# Mutations in a nanobody directed at a copper chaperone

The nanobody covered two neighbouring surfaces of a copper chaperone from an Erysipelotrichia bacterium: a helix face bearing both nonpolar and acidic side chains, and a stretch of strand near the C-terminus. All structures were generated by modelling, and the effects on binding were predicted by scoring them rather than measured.

Target sequence: MYTYKVNVEDMKSKHDAEIIREAFEAESETAVVTYKLAKKEVLIDSDFSVEEIYQIIEDAGYTPGDLELV

Starting nanobody: QVQLVESGGGSVQAGGSLRLSCAASGQIRYILSMGWFRQAPGKEREGVAALSNLLGTTYYADSVKGRFTVSLDNAKNTVYLQMNSLKPEDTALYYCAAEALIRSSSGRYQTSTYWGQGTQVTVSA

Predicted structure:
């Protein structure tokens, strides 16, 4: 399992962040998702690949930006 | 379709400097890493220097530490290699490589490694 930090500039509210978190949780029972709304960051602790992370965020209606392994 | 184009190779006397550039073009969503490899005639290809955006790390081969500096301009998808204090042993064909996330025409994401065709660096005594 790895922790990815992903910038999501169009995550403007707690509601946006919860939509993104729920999208990840719908794809995995073991994913742990947190966020820092002021920084526009989502942290995903999971077995997801970079491709899957980008796809899940985009399918939820948001634009994934820079990604880094932490 | 990702293309890597190297430039900046050439001939220089020992002790001289060269700067290589490698621009990646195509439908690139994110560069995970970029770097430089080299191959001299009759030798195996070896890694020279690389930057990983994913890991936030920089790599240098022991033979070039302190002489070469790798940098990456993410806005231009371009990696550079500043080569100082060049030695005849640095003579080789230098290749750019990139690990990139692309978005295909179908909208799916995939990652792959891409290689340039190489640029010659020749260092005379």
């Amino acid at each position: 399992m790895y922790t990815y930090k992903v910038n999501v500039e169009d995550m403007k509210s707690k509601h946006d962040a919860e939509i993104i978190r729920e999208a990840f949780e719908a794809e995995s029972e073991t994913a742990v998702v947190t966020y820092k709304l002021a920084k526009k960051e989502v942290l995903i602790d999971s077995d997801f690949s970079v491709e899957e992370i980008y796809q899940i965020i985009e399918d939820a209606g948001y634009t994934p930006g820079d990604l880094e392994l932490v | 379709q990702v293309q890597l184009v190297e430039s900046g190779g050439g001939s220089v006397q020992a002790g001289g400097s060269l700067r290589l550039s490698c621009a990646a073009s195509g439908q690139i969503r994110y560069i995970l890493s970029m770097g430089w490899f080299r191959q001299a005639p009759g030798k195996e290809r070896e890694g020279v220097a690389a930057l990983s955006n994913l890991l936030g790390t920089t790599y240098y081969a022991d033979s070039v530490k302190g002489r070469f500096t790798v940098s990456l301009d993410n806005a231009k998808n371009t990696v550079y290699l500043q080569m100082n204090s060049l030695k005849p042993e640095d003579t080789a064909l230098y290749y750019c490589a990139a690990e990139a996330l692309i978005r295909s025409s179908s909208g799916r994401y995939q990652t792959s490694t891409y290689w340039g065709q190489g640029t010659q660096v020749t260092v005379s005594a």

Numbering is sequential along each chain, not by an antibody scheme, and all mutations refer to the binder. On the target helix, binder CDR3 residues Leu101, Arg103, Tyr109 and Thr111 met Val50, Glu51, Tyr54, Gln55 and Glu58. In CDR1, Arg29 lay against target Tyr54 and the loop residue Pro64, and Tyr30 against the strand residues Asp66 and Leu67. In CDR2, Leu54 touched target Tyr4, Glu68 and Leu69 and formed a backbone hydrogen bond with Leu69, which binder Leu55 also contacted.

Each trial was built on and compared with the incumbent, the best design up to that point.

## Trial 1: L101F and Y109N

With L101F and Y109N, the design ranked far worse. No reliable binding mode emerged. Leu101 had rested on target Val50, Glu51 and Tyr54, while Tyr109 had spanned Glu51, Tyr54, Gln55 and Glu58. Phenylalanine may have crowded the first site, or asparagine covered too little of the second.

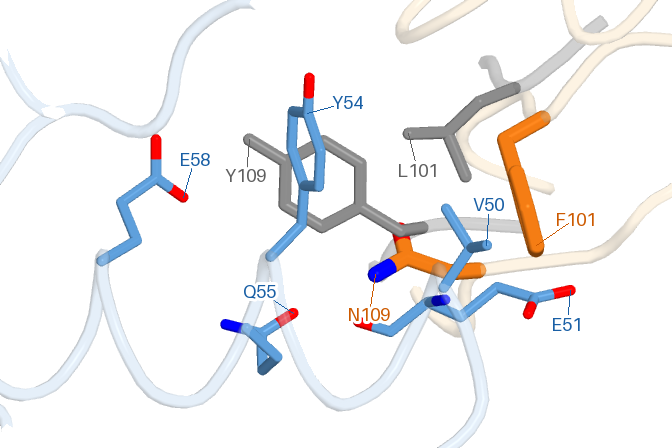
Y109N and L101F overlaid on the incumbent's pose near target Val50, Tyr54 and Glu58, with old side chains gray, new ones orange and target residues blue. Throughout, dashed lines are the polar contacts of just the one model drawn; a bond that most other predictions lack is treated as absent in the text.

## Trial 2: R108F and Y109W

R108F and Y109W left the modelled interface essentially unchanged, and neither was kept. Trp109 reproduced the tyrosine's packing and its hydrogen bond to target Glu58, suggesting room for a larger ring. Residue 108 only grazed target Gln55 in either form.

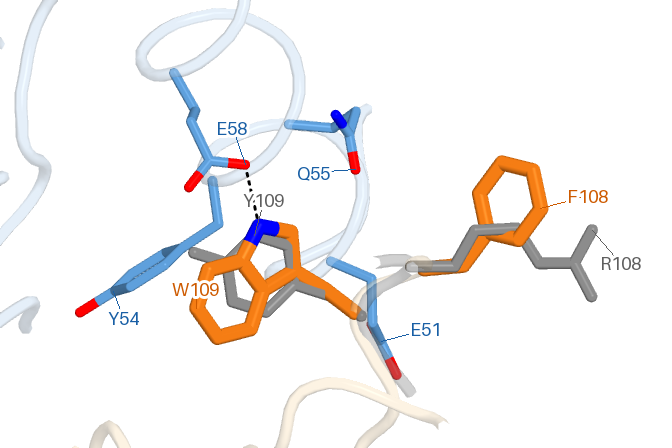
Y109W and R108F beside target Glu51, Tyr54, Gln55 and Glu58.

## Trial 3: Y30F, L54A and R108D

The combination of Y30F, L54A and R108D came out far behind in the prediction. The binder could not be placed with confidence. Alanine may have sacrificed Leu54's packing on target Tyr4, Glu68 and Leu69, and Asp108 brought negative charge near an acidic helix, but none of the three mutations could be singled out.

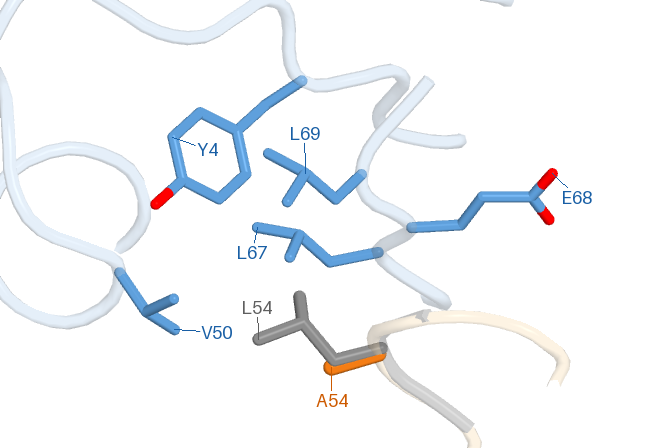
L54A overlaid on the incumbent's pose near target Tyr4, Leu67, Glu68 and Leu69.

## Trial 4: R103L, G107K and R108K

Together, R103L, G107K and R108K were inferior by the score. The pose was uncertain. Leucine could not replace the salt bridge from Arg103 to target Glu58, one plausible cause, although residues 107 and 108, both at the fringe of target Gln55, changed as well.

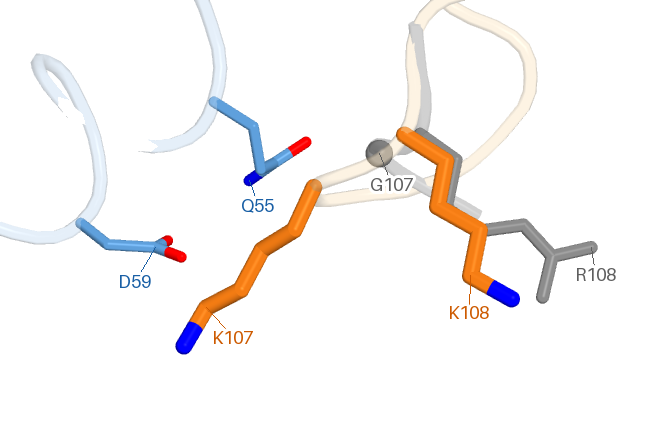
G107K and R108K overlaid on the incumbent's pose near target Gln55 and Asp59.

## Trial 5: Y109F and T111V

Y109F and T111V improved the modelled interface, and both entered the incumbent. Phe109 kept the tyrosine's packing without its hydrogen bond to target Glu58. Val111 gave up the side-chain hydrogen bond to target Glu51, retained the backbone one and reached Val50. Nonpolar contact may have been worth more here than two hydroxyl groups, which must shed water to bind, though the mutations' separate shares were unknown.

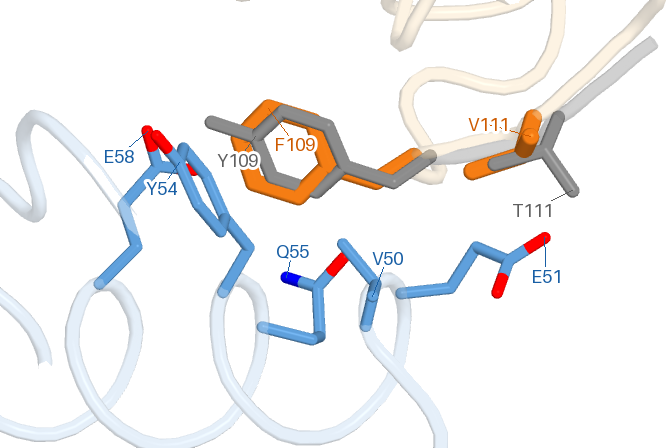
Y109F and T111V against target Val50, Glu51, Tyr54, Gln55 and Glu58.

## Trial 6: L55E

L55E ranked level with the incumbent and was not adopted. The glutamate hardly reached target Leu69, on which the leucine had packed, while binder Leu54 gained contact with target Leu67. Either the lost contact mattered little or the new one offset it.

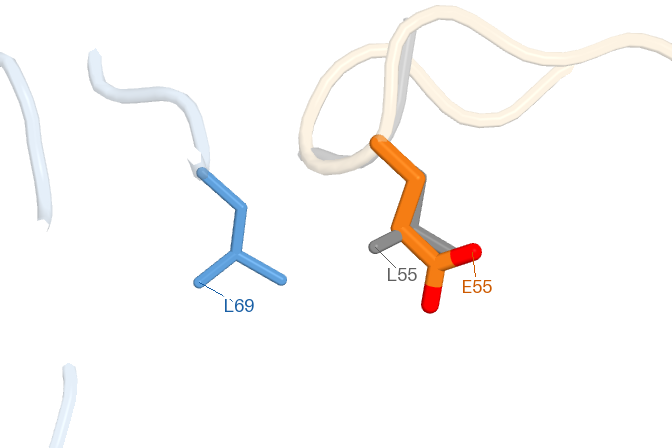
L55E beside target Leu69.

## Trial 7: Y30F

On its own, Y30F was predicted to stabilize the complex, and it was carried forward. The ring still lay on target Asp66 and Leu67, without the hydrogen bond to the Leu67 backbone. That bond apparently did not repay the cost of accommodating the hydroxyl. The result also made Y30F an unlikely cause of the loss in trial 3.

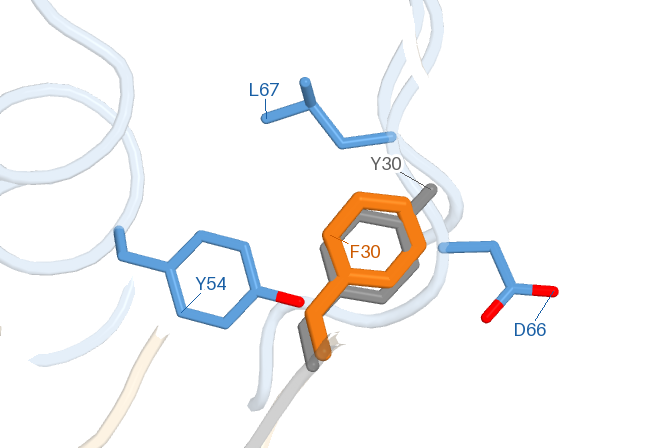
Y30F near target Tyr54, Asp66 and Leu67.

## Trial 8: F30Y and F109R

The modelled interface deteriorated sharply with F30Y and F109R. No dependable pose was found. The first mutation undid the preceding gain, and the second put a flexible, charged chain where a ring had covered the target helix. Despite nearby Glu51 and Glu58, arginine may have been a poor substitute for that flat surface.

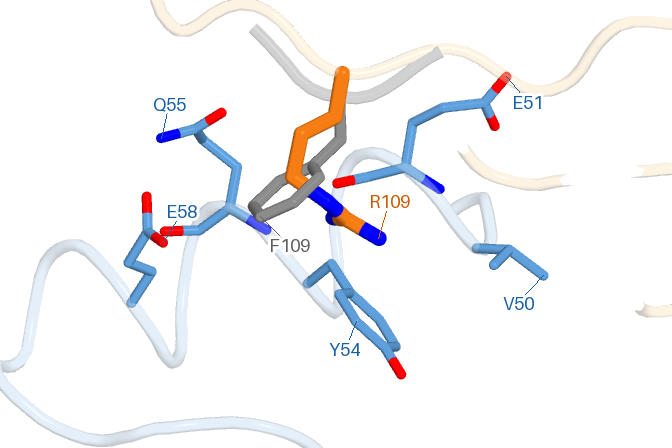
F109R overlaid on the incumbent's pose near target Glu51, Tyr54, Gln55 and Glu58.

## Trial 9: F30P and L101F

F30P with L101F was far inferior by the score. The model did not settle on a binding mode. Proline removed the aromatic ring from target Asp66 and Leu67 and could have distorted CDR1. Phe101 had now appeared in two large losses, but never alone.

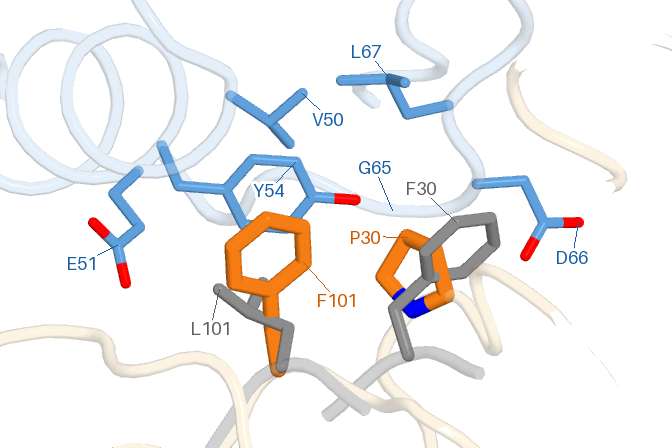
F30P and L101F with target Val50, Tyr54, Asp66 and Leu67.

## Trial 10: F30H and F109I

Introducing F30H and F109I put the design well behind in the prediction, by a large margin. Its placement was too uncertain to assign contacts. Histidine offered the target strand a smaller, more polar ring, and isoleucine offered the helix a branched chain with less reach; either could have spoiled the packing.

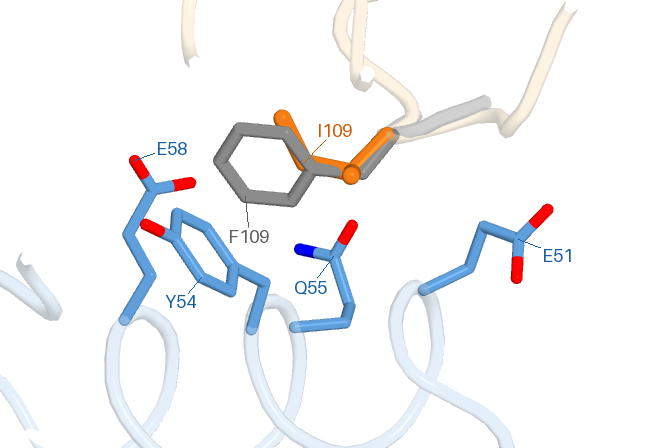
F109I overlaid on the incumbent's pose near target Glu51, Tyr54, Gln55 and Glu58.

## Trial 11: G107S

G107S ranked worse. Glycine and serine both merely brushed target Gln55, so the contacts did not explain the result. CDR3 may have needed a backbone conformation that glycine adopts more easily.

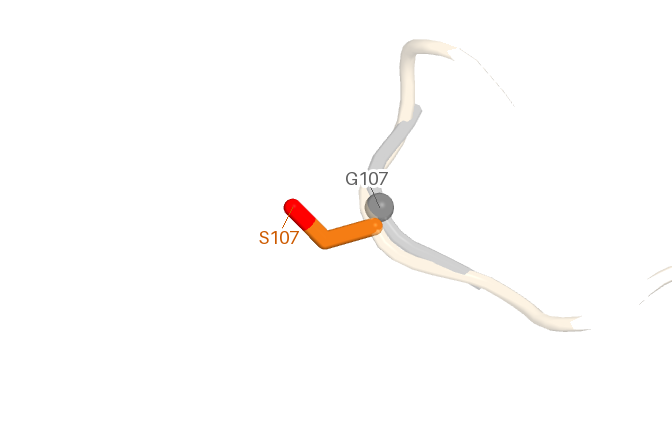
G107S, with no target residue close enough to be drawn.

## Trial 12: F109L

F109L was predicted to destabilize the complex greatly. Leucine retained target Tyr54 and Gln55 but lost Glu51 and Glu58, and binder Leu101 lost its contact with target Val50. This single mutation suggested that hydrophobicity was not enough at position 109, and that the breadth of a ring mattered.

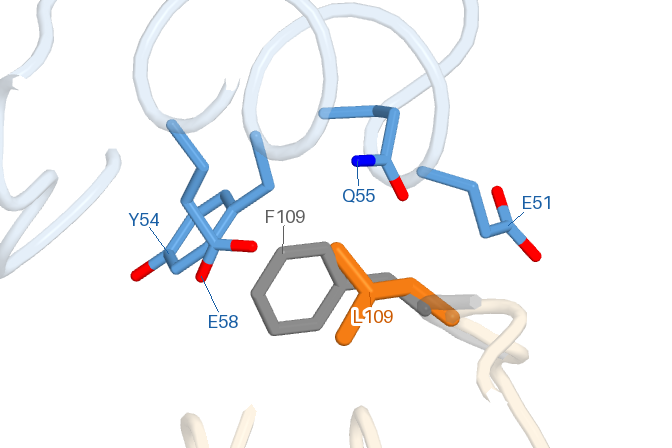
F109L against target Glu51, Tyr54, Gln55 and Glu58.

## Trial 13: L101I and S112E

L101I and S112E came out ahead in the prediction and were both retained. Ile101 packed on target Val50 and Tyr54, while both it and binder Phe109 ceased to pack on Glu51. Residue 112 had no consistent target contact before or after. Isoleucine may have fitted the nonpolar patch more neatly, but an indirect contribution from Glu112 could not be excluded.

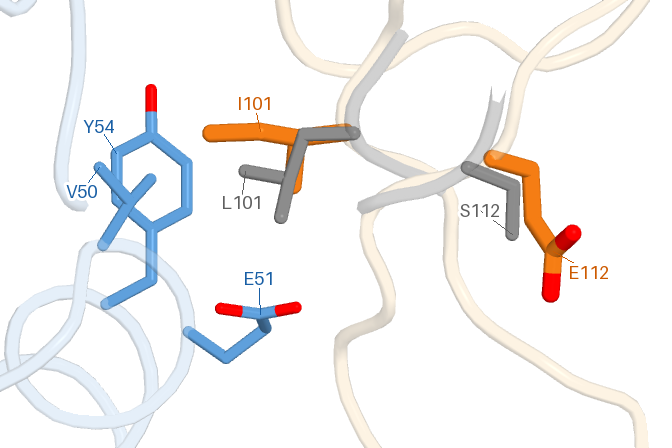
L101I and S112E with target Val50, Glu51 and Tyr54.

## Trial 14: N53L and V111H

A design carrying N53L and V111H ranked far worse. Residue 53, in CDR2, stayed marginal to target Leu67 and Glu68, whereas His111 lost valine's packing and backbone hydrogen bond with Glu51. Binder Ile101 also left target Tyr54, although Phe30 gained Tyr54 and Phe109 regained Glu51. The bulkier histidine may have disturbed how CDR3 sat on the helix.

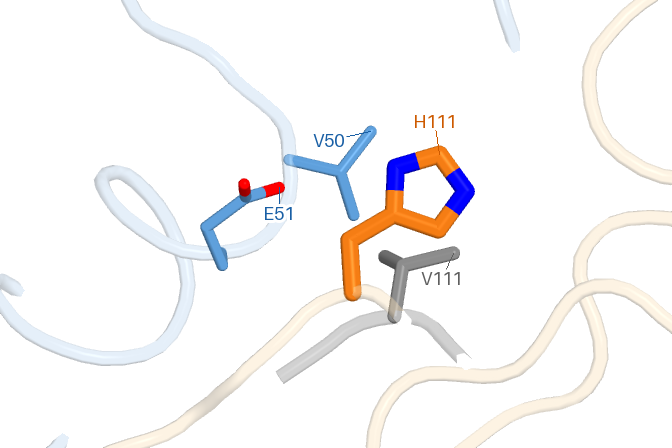
V111H beside target Val50 and Glu51.

## Trial 15: F30L

With F30L alone, the modelled interface deteriorated severely. Leucine still touched target Asp66 but no longer packed on Leu67. The longer, flat phenylalanine side chain was probably needed to reach this nonpolar strand residue.

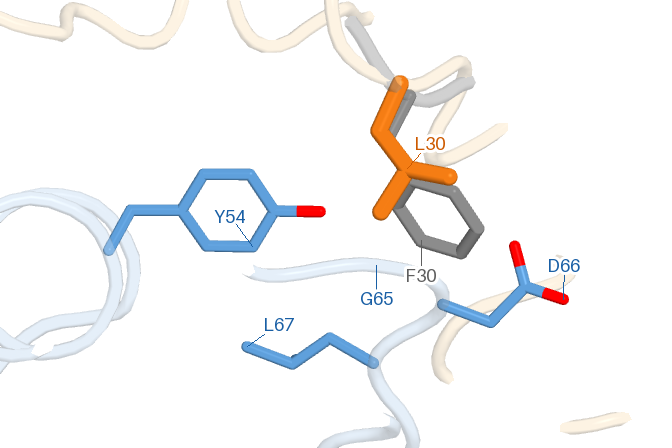
F30L near target Tyr54, Gly65, Asp66 and Leu67.

## Trial 16: L32I

L32I made no appreciable difference by the score and was set aside. Leu32, in CDR1, had only skimmed target Val50, and isoleucine made no lasting contact, consistent with a peripheral position.

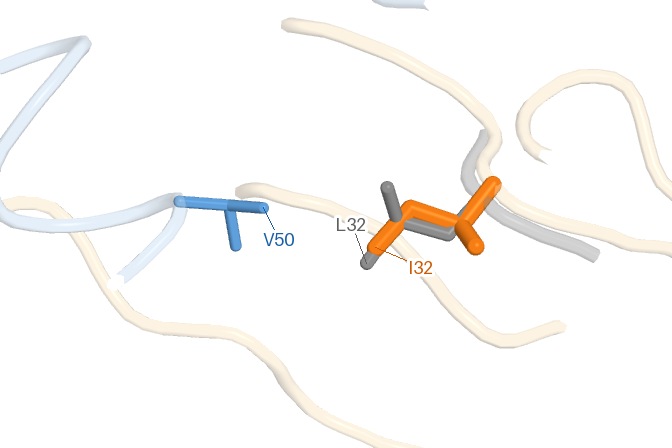
L32I near target Val50.

## Trial 17: I101L and F109Y

The reversions I101L and F109Y fell far behind in the prediction. Both residues packed on target Glu51 again, and Tyr109 recovered its hydrogen bond to Glu58, but the backbone hydrogen bond that Phe109 had by then formed with Gln55 disappeared. A longer set of contacts thus did not mean a better rank; the Ile101 and Phe109 pair may simply have seated the loop better.

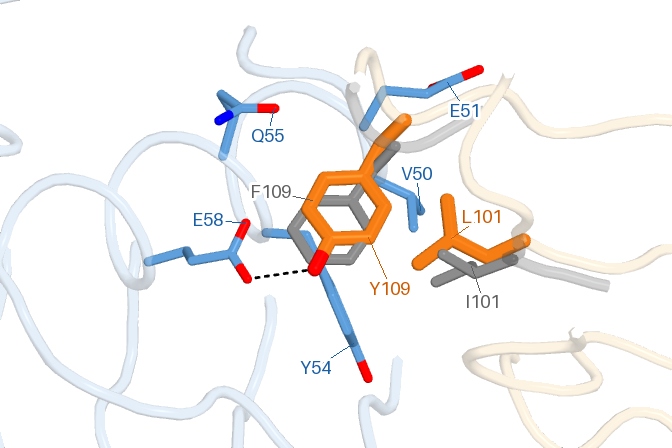
F109Y and I101L against target Val50, Glu51, Tyr54, Gln55 and Glu58.

## Trial 18: R29F, F30Y and F109H

R29F, F30Y and F109H were jointly predicted to destabilize the complex heavily. No trustworthy pose resulted. Phe29 could not supply arginine's side-chain hydrogen bonding near target Pro64, and both established phenylalanines became more polar. The latter changes fitted earlier losses, but the causes could not be separated.

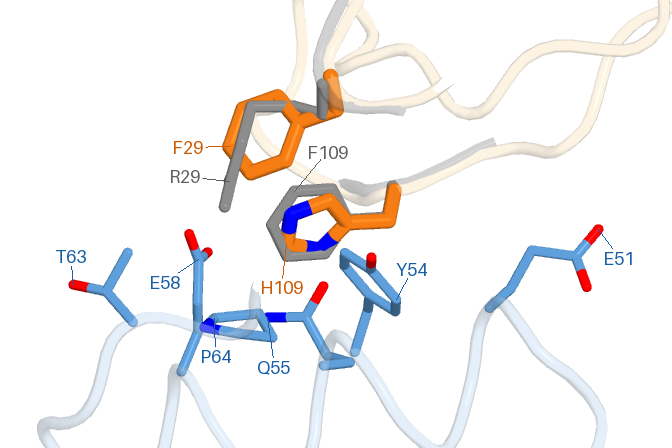
F109H and R29F overlaid on the incumbent's pose near target Tyr54, Gln55, Glu58 and Pro64.

## Trial 19: R29S, R103K and S105G

The variant with R29S, R103K and S105G was superior by the score and became the incumbent. Ser29 stayed against target Tyr54 without the hydrogen bond to the Pro64 backbone, which was evidently dispensable. Lys103 preserved the salt bridge to target Glu58, and residue 105 remained without steady contact. No new interaction accounted for the gain, and it could not be assigned to one mutation.

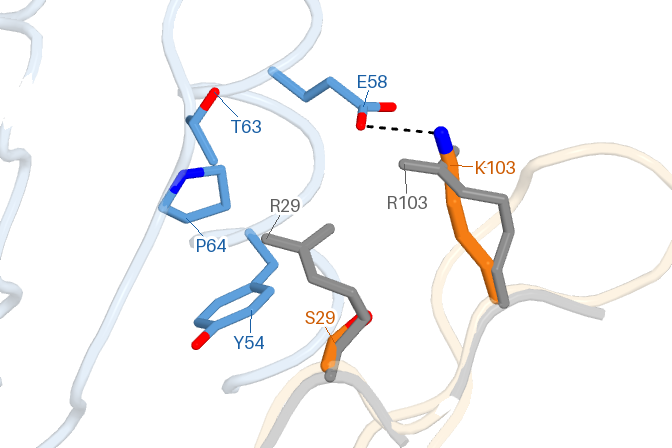
R29S and R103K near target Tyr54, Glu58, Thr63 and Pro64.

## The final design

The best design came from trial 19 and carried R29S, Y30F, L101I, R103K, S105G, Y109F, T111V and S112E. It ranked far better than the starting nanobody, with a confidently predicted interface.

Final nanobody: QVQLVESGGGSVQAGGSLRLSCAASGQISFILSMGWFRQAPGKEREGVAALSNLLGTTYYADSVKGRFTVSLDNAKNTVYLQMNSLKPEDTALYYCAAEAIIKSGSGRFQVETYWGQGTQVTVSA

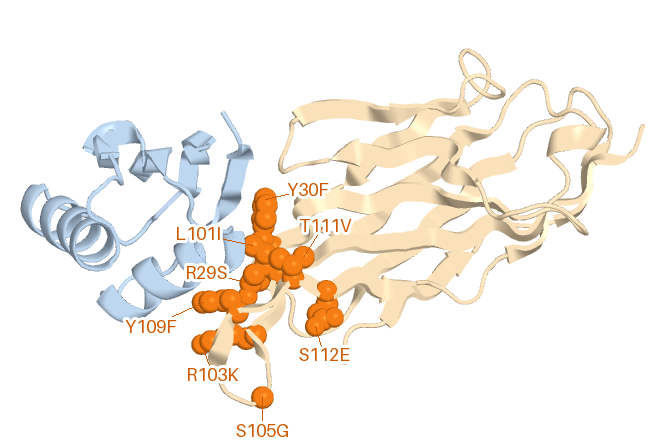
The whole final complex, with the target pale blue, the binder pale orange and side chains that differ from the start as orange spheres.

## What the target asks of a binder

The predictions favored an aromatic ring on each of the two target surfaces. Phenylalanine at binder position 30, over target Asp66 and Leu67, outranked both tyrosine and leucine. At position 109, over target Tyr54, Gln55 and Glu58, phenylalanine far outranked leucine, while tryptophan appeared comparable to tyrosine.

Around these rings, the favored design placed compact, branched side chains on the helix: Ile101 on target Val50 and Tyr54, and Val111 on Glu51 with a backbone hydrogen bond. It also kept a positive charge at 103 for target Glu58, glycine at 107, and Leu54 paired through its backbone with target Leu69. Of these, only the glycine was tested alone. Binder positions 32 and 55 tolerated the mutations tried.

The predictions argued against leucine in place of either ring, serine at 107, and a hydroxyl at 30 merely to gain a hydrogen bond. Less certainly, because they came with other mutations, they disfavored Phe101, His111, Ala54, an uncharged residue at 103, and asparagine, arginine, histidine or isoleucine at 109.